# Designing a minibinder against a PadR family regulator

The site on this target, a PadR family transcriptional regulator from Desulfomonile tiedjei, poses a mixed chemical problem. Aromatic rings lie beside positively charged side chains and a loop containing glycine and prolines, so a binder meets greasy surface, charge and exposed backbone within one patch.

Target sequence: MVDFDQCSCAGINLDKLIQPMILIFLAEQELHGYGLVQKIMNSPMLKGTKPDPTGVYRFLKSMEGKNLIISSWEFVDSGPPKKTYRITGEGMACMEKWITTLKIYVRSIDDLLNAADKILEASGVENSRYASETPADPSIKSANPIP

Starting binder, 94 residues: SDEDKEELREVYDRFEELVEELAKQKTKKARAEVMMEIWELLEENAERPDLDDLVYDFDKALNQIPSDLDFEELAAAQKEKAEEILAKLRERLQ

In silico complex, binder last:
């Protein structure tokens, strides 16, 4: 019995994309932490998955330690102070490196998908074609072509 | 572990002190400074798995505070949200 809920194949883990998403959103505008979390959680890039929002704050602290972003406190008349983040020049350079890395991920995922599709296509196409043209004689079996 | 629990107790005690200090502040600036200390305490401890959710919880709770409250109402709302976090800390000590 296969329980896909216990299998990696039942879910998408996009935690590795949180850092480049932070850089992208902060390159667009300065944001406080909750606003940034909301942009990440509501992003169409994460459709069908819900990353852990607590991880965003850990990334922010680590990224500030590496000078990819900087923070400052913003006083607001109508509410509590907010810690606001903005991207640095080093953060912009990191985002450019992420473009290269993301392109590699996309190619790797595409290659993996194509390899799996070829296996299933060869099995399905050979079986479908053979079944539709094969008479109902059980003594005749087509060869299983393997790609 | 016993050491993990002792460290958690220290965070709880410090957080409780700050919530009490928050209630004593008479100006927006003084209250904001205490709120910043609370935030930084949670942020400094976010590497602990047993505390890693509290910065987000606090930030979320603060963003639920209406924008049209007067000084006394805002102070009470901020204290109430800090006390929600304090309750979570107390639960984790048990």
């Amino acid at each position: 019995m296969v329980d896909f809920d216990q299998c990696s194949c039942a879910g998408i883990n996009l935690d590795k994309l949180i850092q480049p998403m932070i850089l992208i959103f902060l390159a667009e505008q300065e944001l406080h932490g909750y606003g940034l979390v909301q942009k990440i959680m509501n992003s169409p890039m994460l459709k069908g998955t819900k990353p852990d929002p607590t991880g965003v704050y850990r990334f922010l602290k680590s990224m500030e330690g590496k000078n990819l972003i900087i923070s400052s406190w913003e006083f607001v008349d109508s509410g509590p102070p907010k810690k606001t983040y903005r991207i640095t020049g080093e953060g912009m350079a990191c985002m450019e490196k992420w473009i290269t890395t993301l392109k590699i991920y996309v190619r790797s995922i595409d290659d993996l998908l194509n390899a799996a599709d070829k296996i299933l296509e060869a099995s399905g196409v050979e079986n479908s074609r053979y079944a539709s043209e094969t008479p109902a004689d059980p003594s005749i079996k087509s060869a299983n072509p393997i790609p | 572990s016993d050491e993990d629990k002792e460290e958690l107790r220290e965070v709880y005690d410090r957080f409780e002190e700050l919530v009490e200090e928050l209630a004593k502040q008479k100006t927006k600036k003084a209250r904001a400074e205490v709120m910043m200390e609370i935030w930084e305490l949670l942020e400094e401890n976010a590497e602990r798995p047993d505390l890693d959710d509290l910065v987000y919880d606090f930030d979320k709770a603060l963003n639920q505070i209406p924008s049209d409250l007067d000084f006394e109402e805002l102070a009470a709302a901020q204290k109430e949200k800090a006390e929600e976090i304090l309750a979570k800390l107390r639960e984790r000590l048990q």

All structures and changes in binding described here are computed, not measured. Each trial edits the best design so far, called the reference, which at first is the starting binder.

## Trial 1: Y56E/L74T

Here Y56E/L74T lowers predicted binding. On binder helix 3, Y56 lies against target Y34, V37, P53 and Y57. Glutamate gains hydrogen bonds to target T54 but leaves Y34 and V37, probably a poor exchange. On helix 4, threonine also loses leucine's contact with target G79.

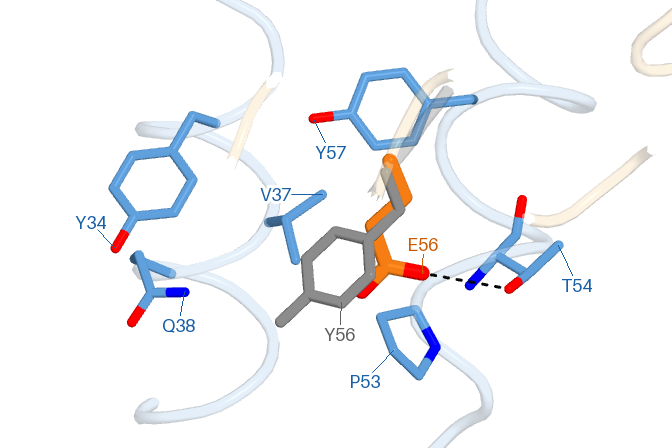
Y56E near target Y34, V37, P53, T54 and Y57, with the old side chain gray, the new one orange and target residues blue. Each close-up shows one of several predicted models, with close polar atoms joined by dashes; the text counts only contacts that most of the models share.

## Trial 2: K28V/E43L/A46P

The predicted change in binding for K28V/E43L/A46P is a decrease. Binder helix 2 loses the hydrogen bond from K28 to the target's D77 backbone and the salt bridge from E43 to target K83. Leucine rests against target K61 and K83 but cannot pair with their charges, which may contribute. Proline makes no lasting contact.

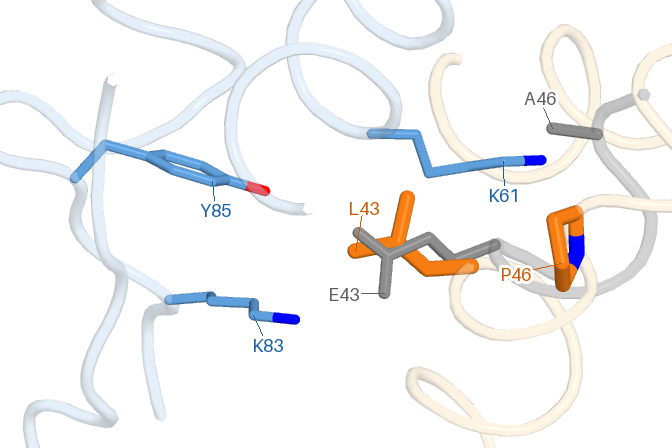
E43L and A46P with target K61, K83 and Y85.

## Trial 3: D59Q/S67T/L74Q

The D59Q/S67T/L74Q variant is expected to bind about as well as the reference, and is not kept. Like the binder's D59, glutamine hydrogen-bonds to target Y57 and the Y34 backbone, suggesting that this helix 3 position can do without a charge. Binder T67 adds a backbone hydrogen bond to target S78, perhaps offsetting looser packing by binder residues 39 and 74.

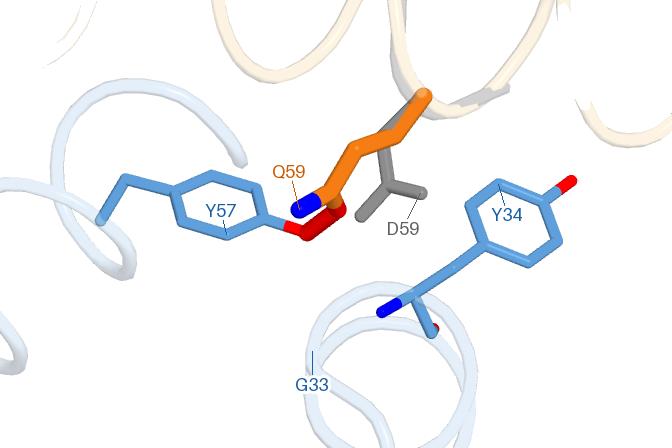
D59Q with target G33, Y34 and Y57.

## Trial 4: A32Y/D53H/P66A

Modelled binding after A32Y/D53H/P66A is much weaker, and no reliable complex emerges. Binder A32, on helix 2, fits against target F75 and P81, while the other two positions only graze the target. Tyrosine may be too bulky here, though its effect is not isolated.

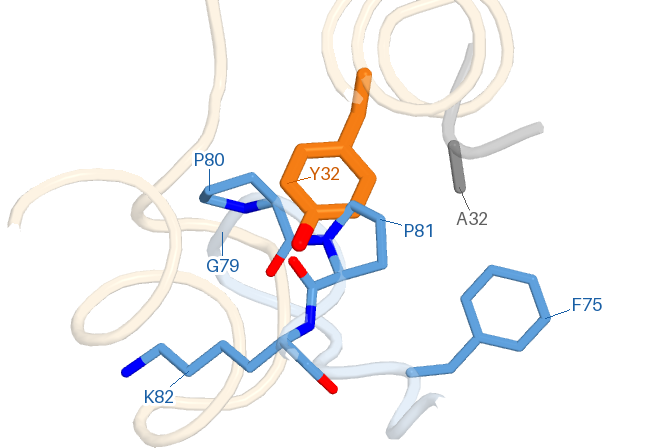
A32Y laid onto the reference's pose, with target F75, P80 and P81.

## Trial 5: M36R/D52N/Y56Q

Carrying M36R/D52N/Y56Q, the binder is predicted to interact far more weakly than the reference. Neutral asparagine loses the salt bridge from binder D52, on helix 3, to target R58. Glutamine gives up target Y34 and V37, and arginine gives up target P81. The losses in charge pairing and packing plausibly add up.

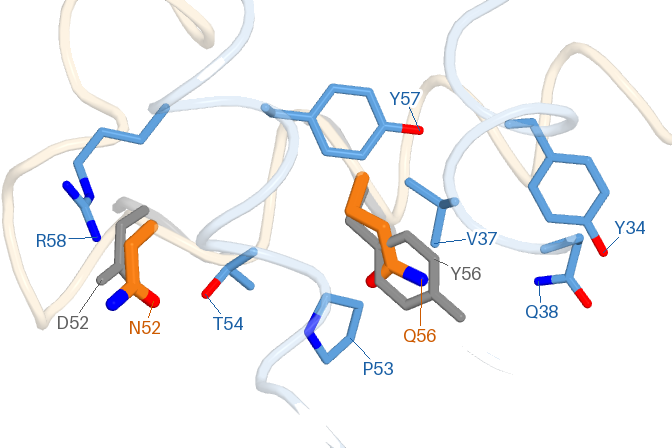
Y56Q and D52N with target Y34, V37, P53, Y57 and R58.

## Trial 6: A46L/D57E/L62M

Here A46L/D57E/L62M raises predicted binding, and the variant becomes the reference. In a binder loop, A46 only brushes target R58, whereas leucine reaches Y57, R58 and K61. Covering the ring and the hydrocarbon stems of the basic residues is a likely benefit, although no edit is tested alone. Binder M62 keeps leucine's contact with target P80, and binder E57 has no stable partner.

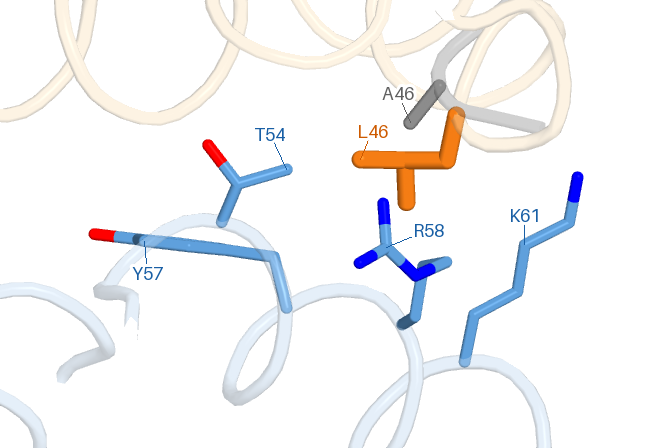
A46L with target T54, Y57, R58 and K61.

## Trial 7: V55G/K60M

For V55G/K60M, the computed result is a drop in binding. Glycine removes the contact between binder V55 and target Y57 and may destabilize helix 3. Methionine lies against target Y34 as lysine does, so the visible loss is at binder position 55.

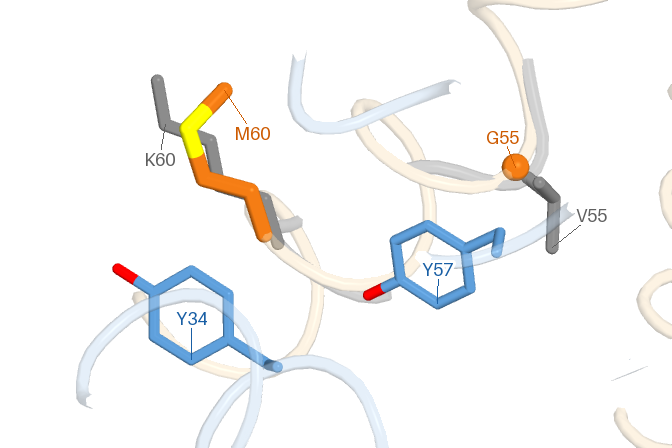
K60M and V55G with target Y34 and Y57.

## Trial 8: A30G/E40D/E44D

The A30G/E40D/E44D variant is predicted to bind about as avidly as the reference, which stays in place. These helix 2 positions are peripheral: before and after, binder residue 44 just skims target K61 and the others make no consistent contact.

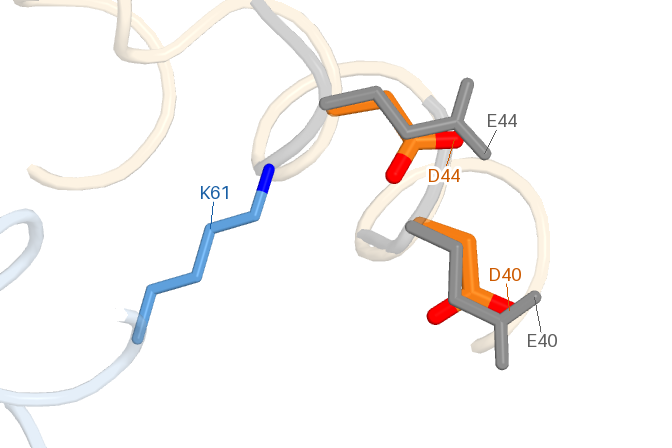
E44D and E40D with target K61.

## Trial 9: A32Q/D59S

Predicted binding after A32Q/D59S is weaker. Glutamine retains alanine's contacts with target F75 and P81 and adds a hydrogen bond to the V76 backbone, so binder position 32 has some room. Serine, however, loses the hydrogen bonds to target Y34 and Y57, probably because it is too short.

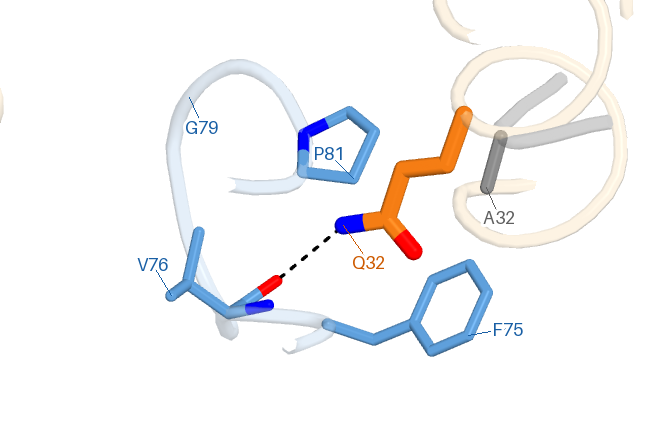
A32Q with target F75, V76 and P81.

## Trial 10: E40D/Q64E

Carrying E40D/Q64E, the binder forms a stronger modelled interaction than the reference and replaces it. Neither position, on helices 2 and 3 respectively, steadily touches the target before or after. Binder L74 and Q78 gain contact with target P80, but the contacts do not explain how the edits bring this about.

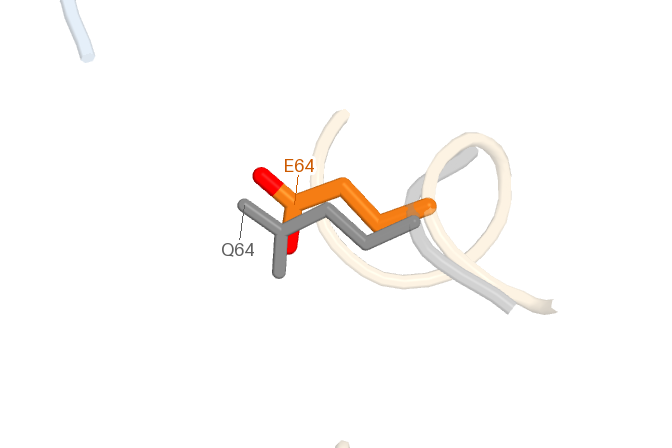
Q64E, with no target residue near enough to draw.

## Trial 11: Y56D/S67P

Here Y56D/S67P reduces computed binding. Aspartate stays against target P53 and Y57 but lacks tyrosine's reach to Y34. In the binder's loop, the backbone hydrogen bond from S67 to target S78 also disappears, possibly because proline restricts the backbone and has no amide hydrogen.

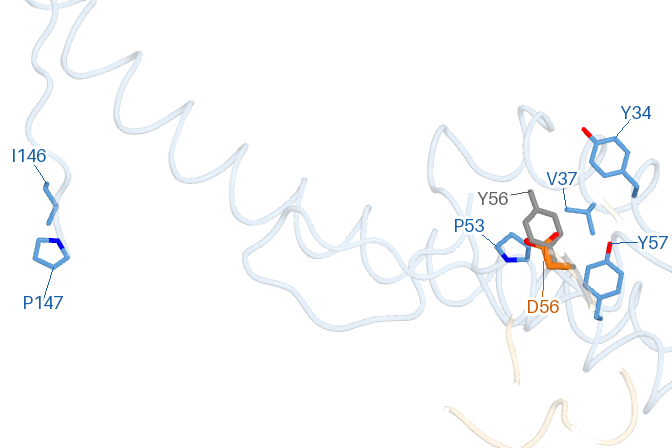
Y56D with target Y34, V37, P53 and Y57.

## Trial 12: D52N/D59N/L74K

The predicted effect of D52N/D59N/L74K is a large decrease in binding, with no trustworthy placement of the binder. In the reference, binder D52 pairs with target R58, D59 hydrogen-bonds to target Y34 and Y57, and L74 covers target G79 and P80. Disturbing all these anchors together may be too much.

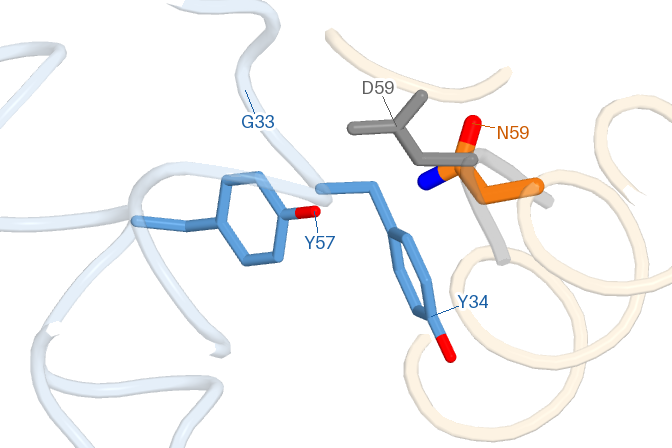
D59N with target G33, Y34 and Y57.

## Trial 13: M35E/D52H/D59W

The M35E/D52H/D59W variant is expected to bind far less avidly than the reference. Its position on the target is uncertain, so only the old contacts offer clues. The edits put a charge where binder M35 meets target P80 and P81, remove the acidic partner of target R58, and may crowd target Y34 and Y57 with a large ring.

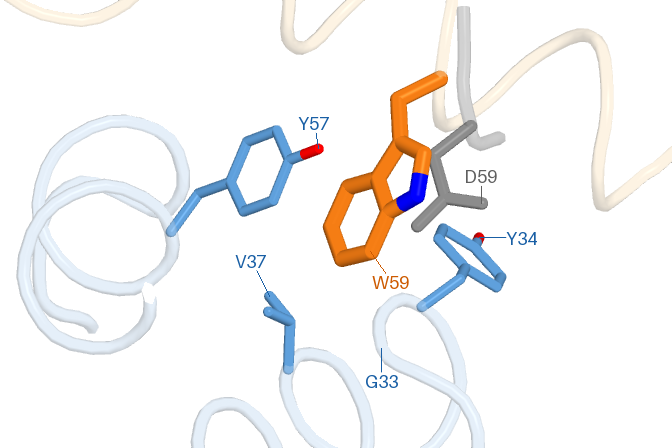
D59W with target G33, Y34, V37 and Y57.

## Trial 14: V55A/Y56R/Q78E

Computed binding after V55A/Y56R/Q78E is weaker. Arginine trades tyrosine's contact with target Y34 for a hydrogen bond to T54, and alanine scarcely reaches target Y57. Binder E78 still meets target P80, so thinner coverage of the target's tyrosines seems the likelier cause.

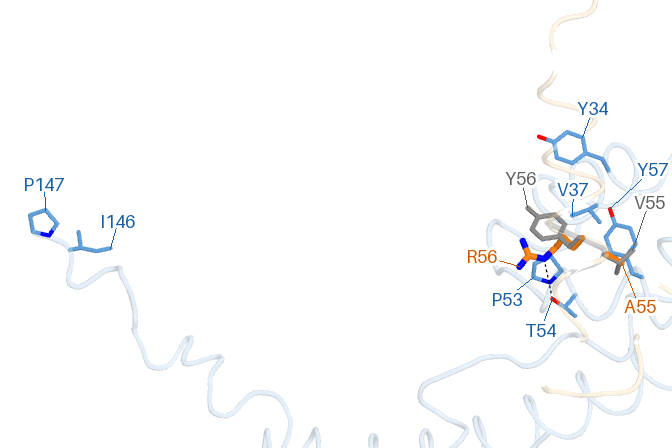
Y56R and V55A with target Y34, P53, T54 and Y57.

## Trial 15: E43S/Y56F/K60M

With E43S/Y56F/K60M, the predicted interaction is weaker than that of the reference. Phenylalanine and methionine both keep contact with target Y34, but serine loses the salt bridge to target K83, and binder D59 loses its hold on target Y34. Either loss could matter, leaving the value of the Y56 hydroxyl unresolved.

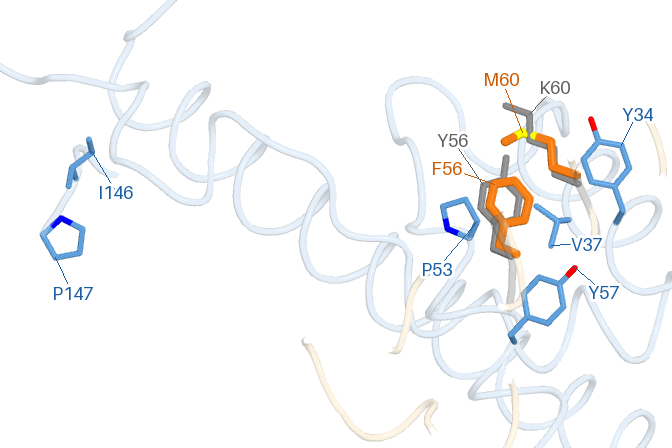
Y56F and K60M with target Y34, V37, P53 and Y57.

## Trial 16: L46G/K60D

Here L46G/K60D sharply lowers predicted binding. Glycine gives up leucine's packing against target Y57, R58 and K61, along with a backbone hydrogen bond to R58, which supports the reading of trial 6. Aspartate still touches target Y34, but binder Y56 no longer does, so the damage may extend beyond the loop.

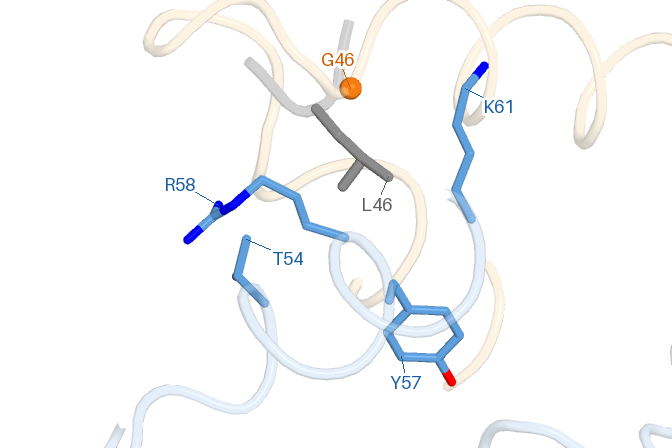
L46G with target T54, Y57, R58 and K61.

## Trial 17: M35I/W39L

The modelled change for M35I/W39L is a decrease in binding. On binder helix 2, W39 spans target Y57, W73 and K83, while leucine reaches only W73. Isoleucine loses target P80, and binder S67 and L74 lose their contacts with the same target loop. Since trial 3 tolerates similar losses at W39, the looser hold on this loop may also count.

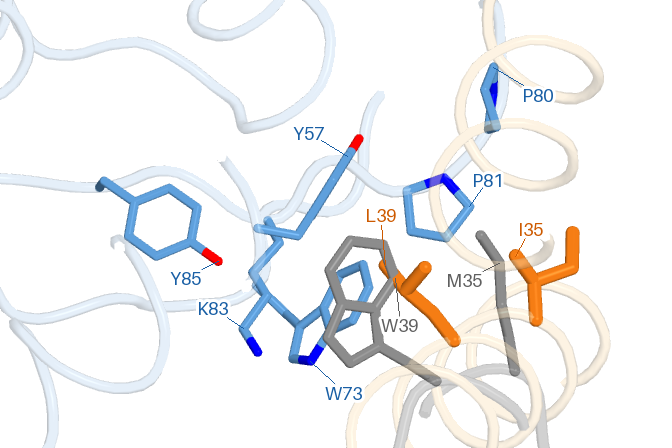
W39L and M35I with target Y57, W73, P80, P81 and K83.

## The resulting design

The best design comes from trial 10. It carries E40D/A46L/D57E/L62M/Q64E, has a confidently modelled interface, and is predicted to bind better than the start.

Final sequence: SDEDKEELREVYDRFEELVEELAKQKTKKARAEVMMEIWDLLEENLERPDLDDLVYEFDKAMNEIPSDLDFEELAAAQKEKAEEILAKLRERLQ

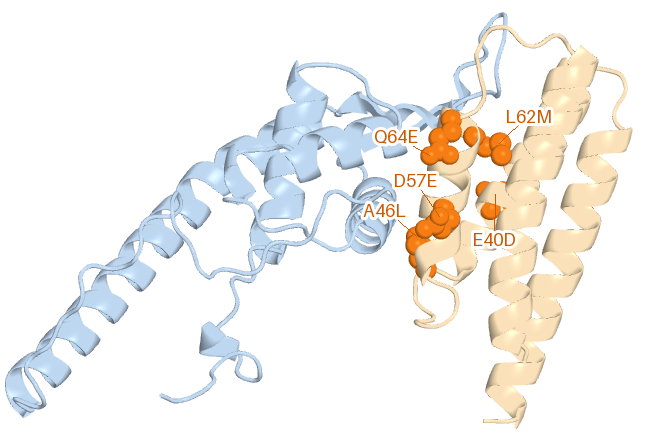
The final complex, with the target pale blue, the binder pale orange and side chains that differ from the start as orange spheres.

## What this target wants

Because the edits come in groups, preferences at single positions are inferences. Around target Y34 and Y57, the predictions favor broad nonpolar coverage from the binder: leucine at 46, valine at 55 and tyrosine at 56. Binder position 59 suits a side chain that hydrogen-bonds to both of those target residues, as aspartate and glutamine do. Acids at binder positions 43 and 52 pair with target K83 and R58, respectively.

Along target W73 and the loop from F75 to P81, the predictions favor keeping binder A32, M35, M36, W39 and L74 for packing, with K28 and S67 supplying hydrogen bonds.

They disfavor glycine at binder positions 46 and 55, nonaromatic polar residues at 56, large rings at 32 or 59, and removal of either salt-bridging acid. An added hydrogen bond does not appear to repay lost aromatic packing at position 56.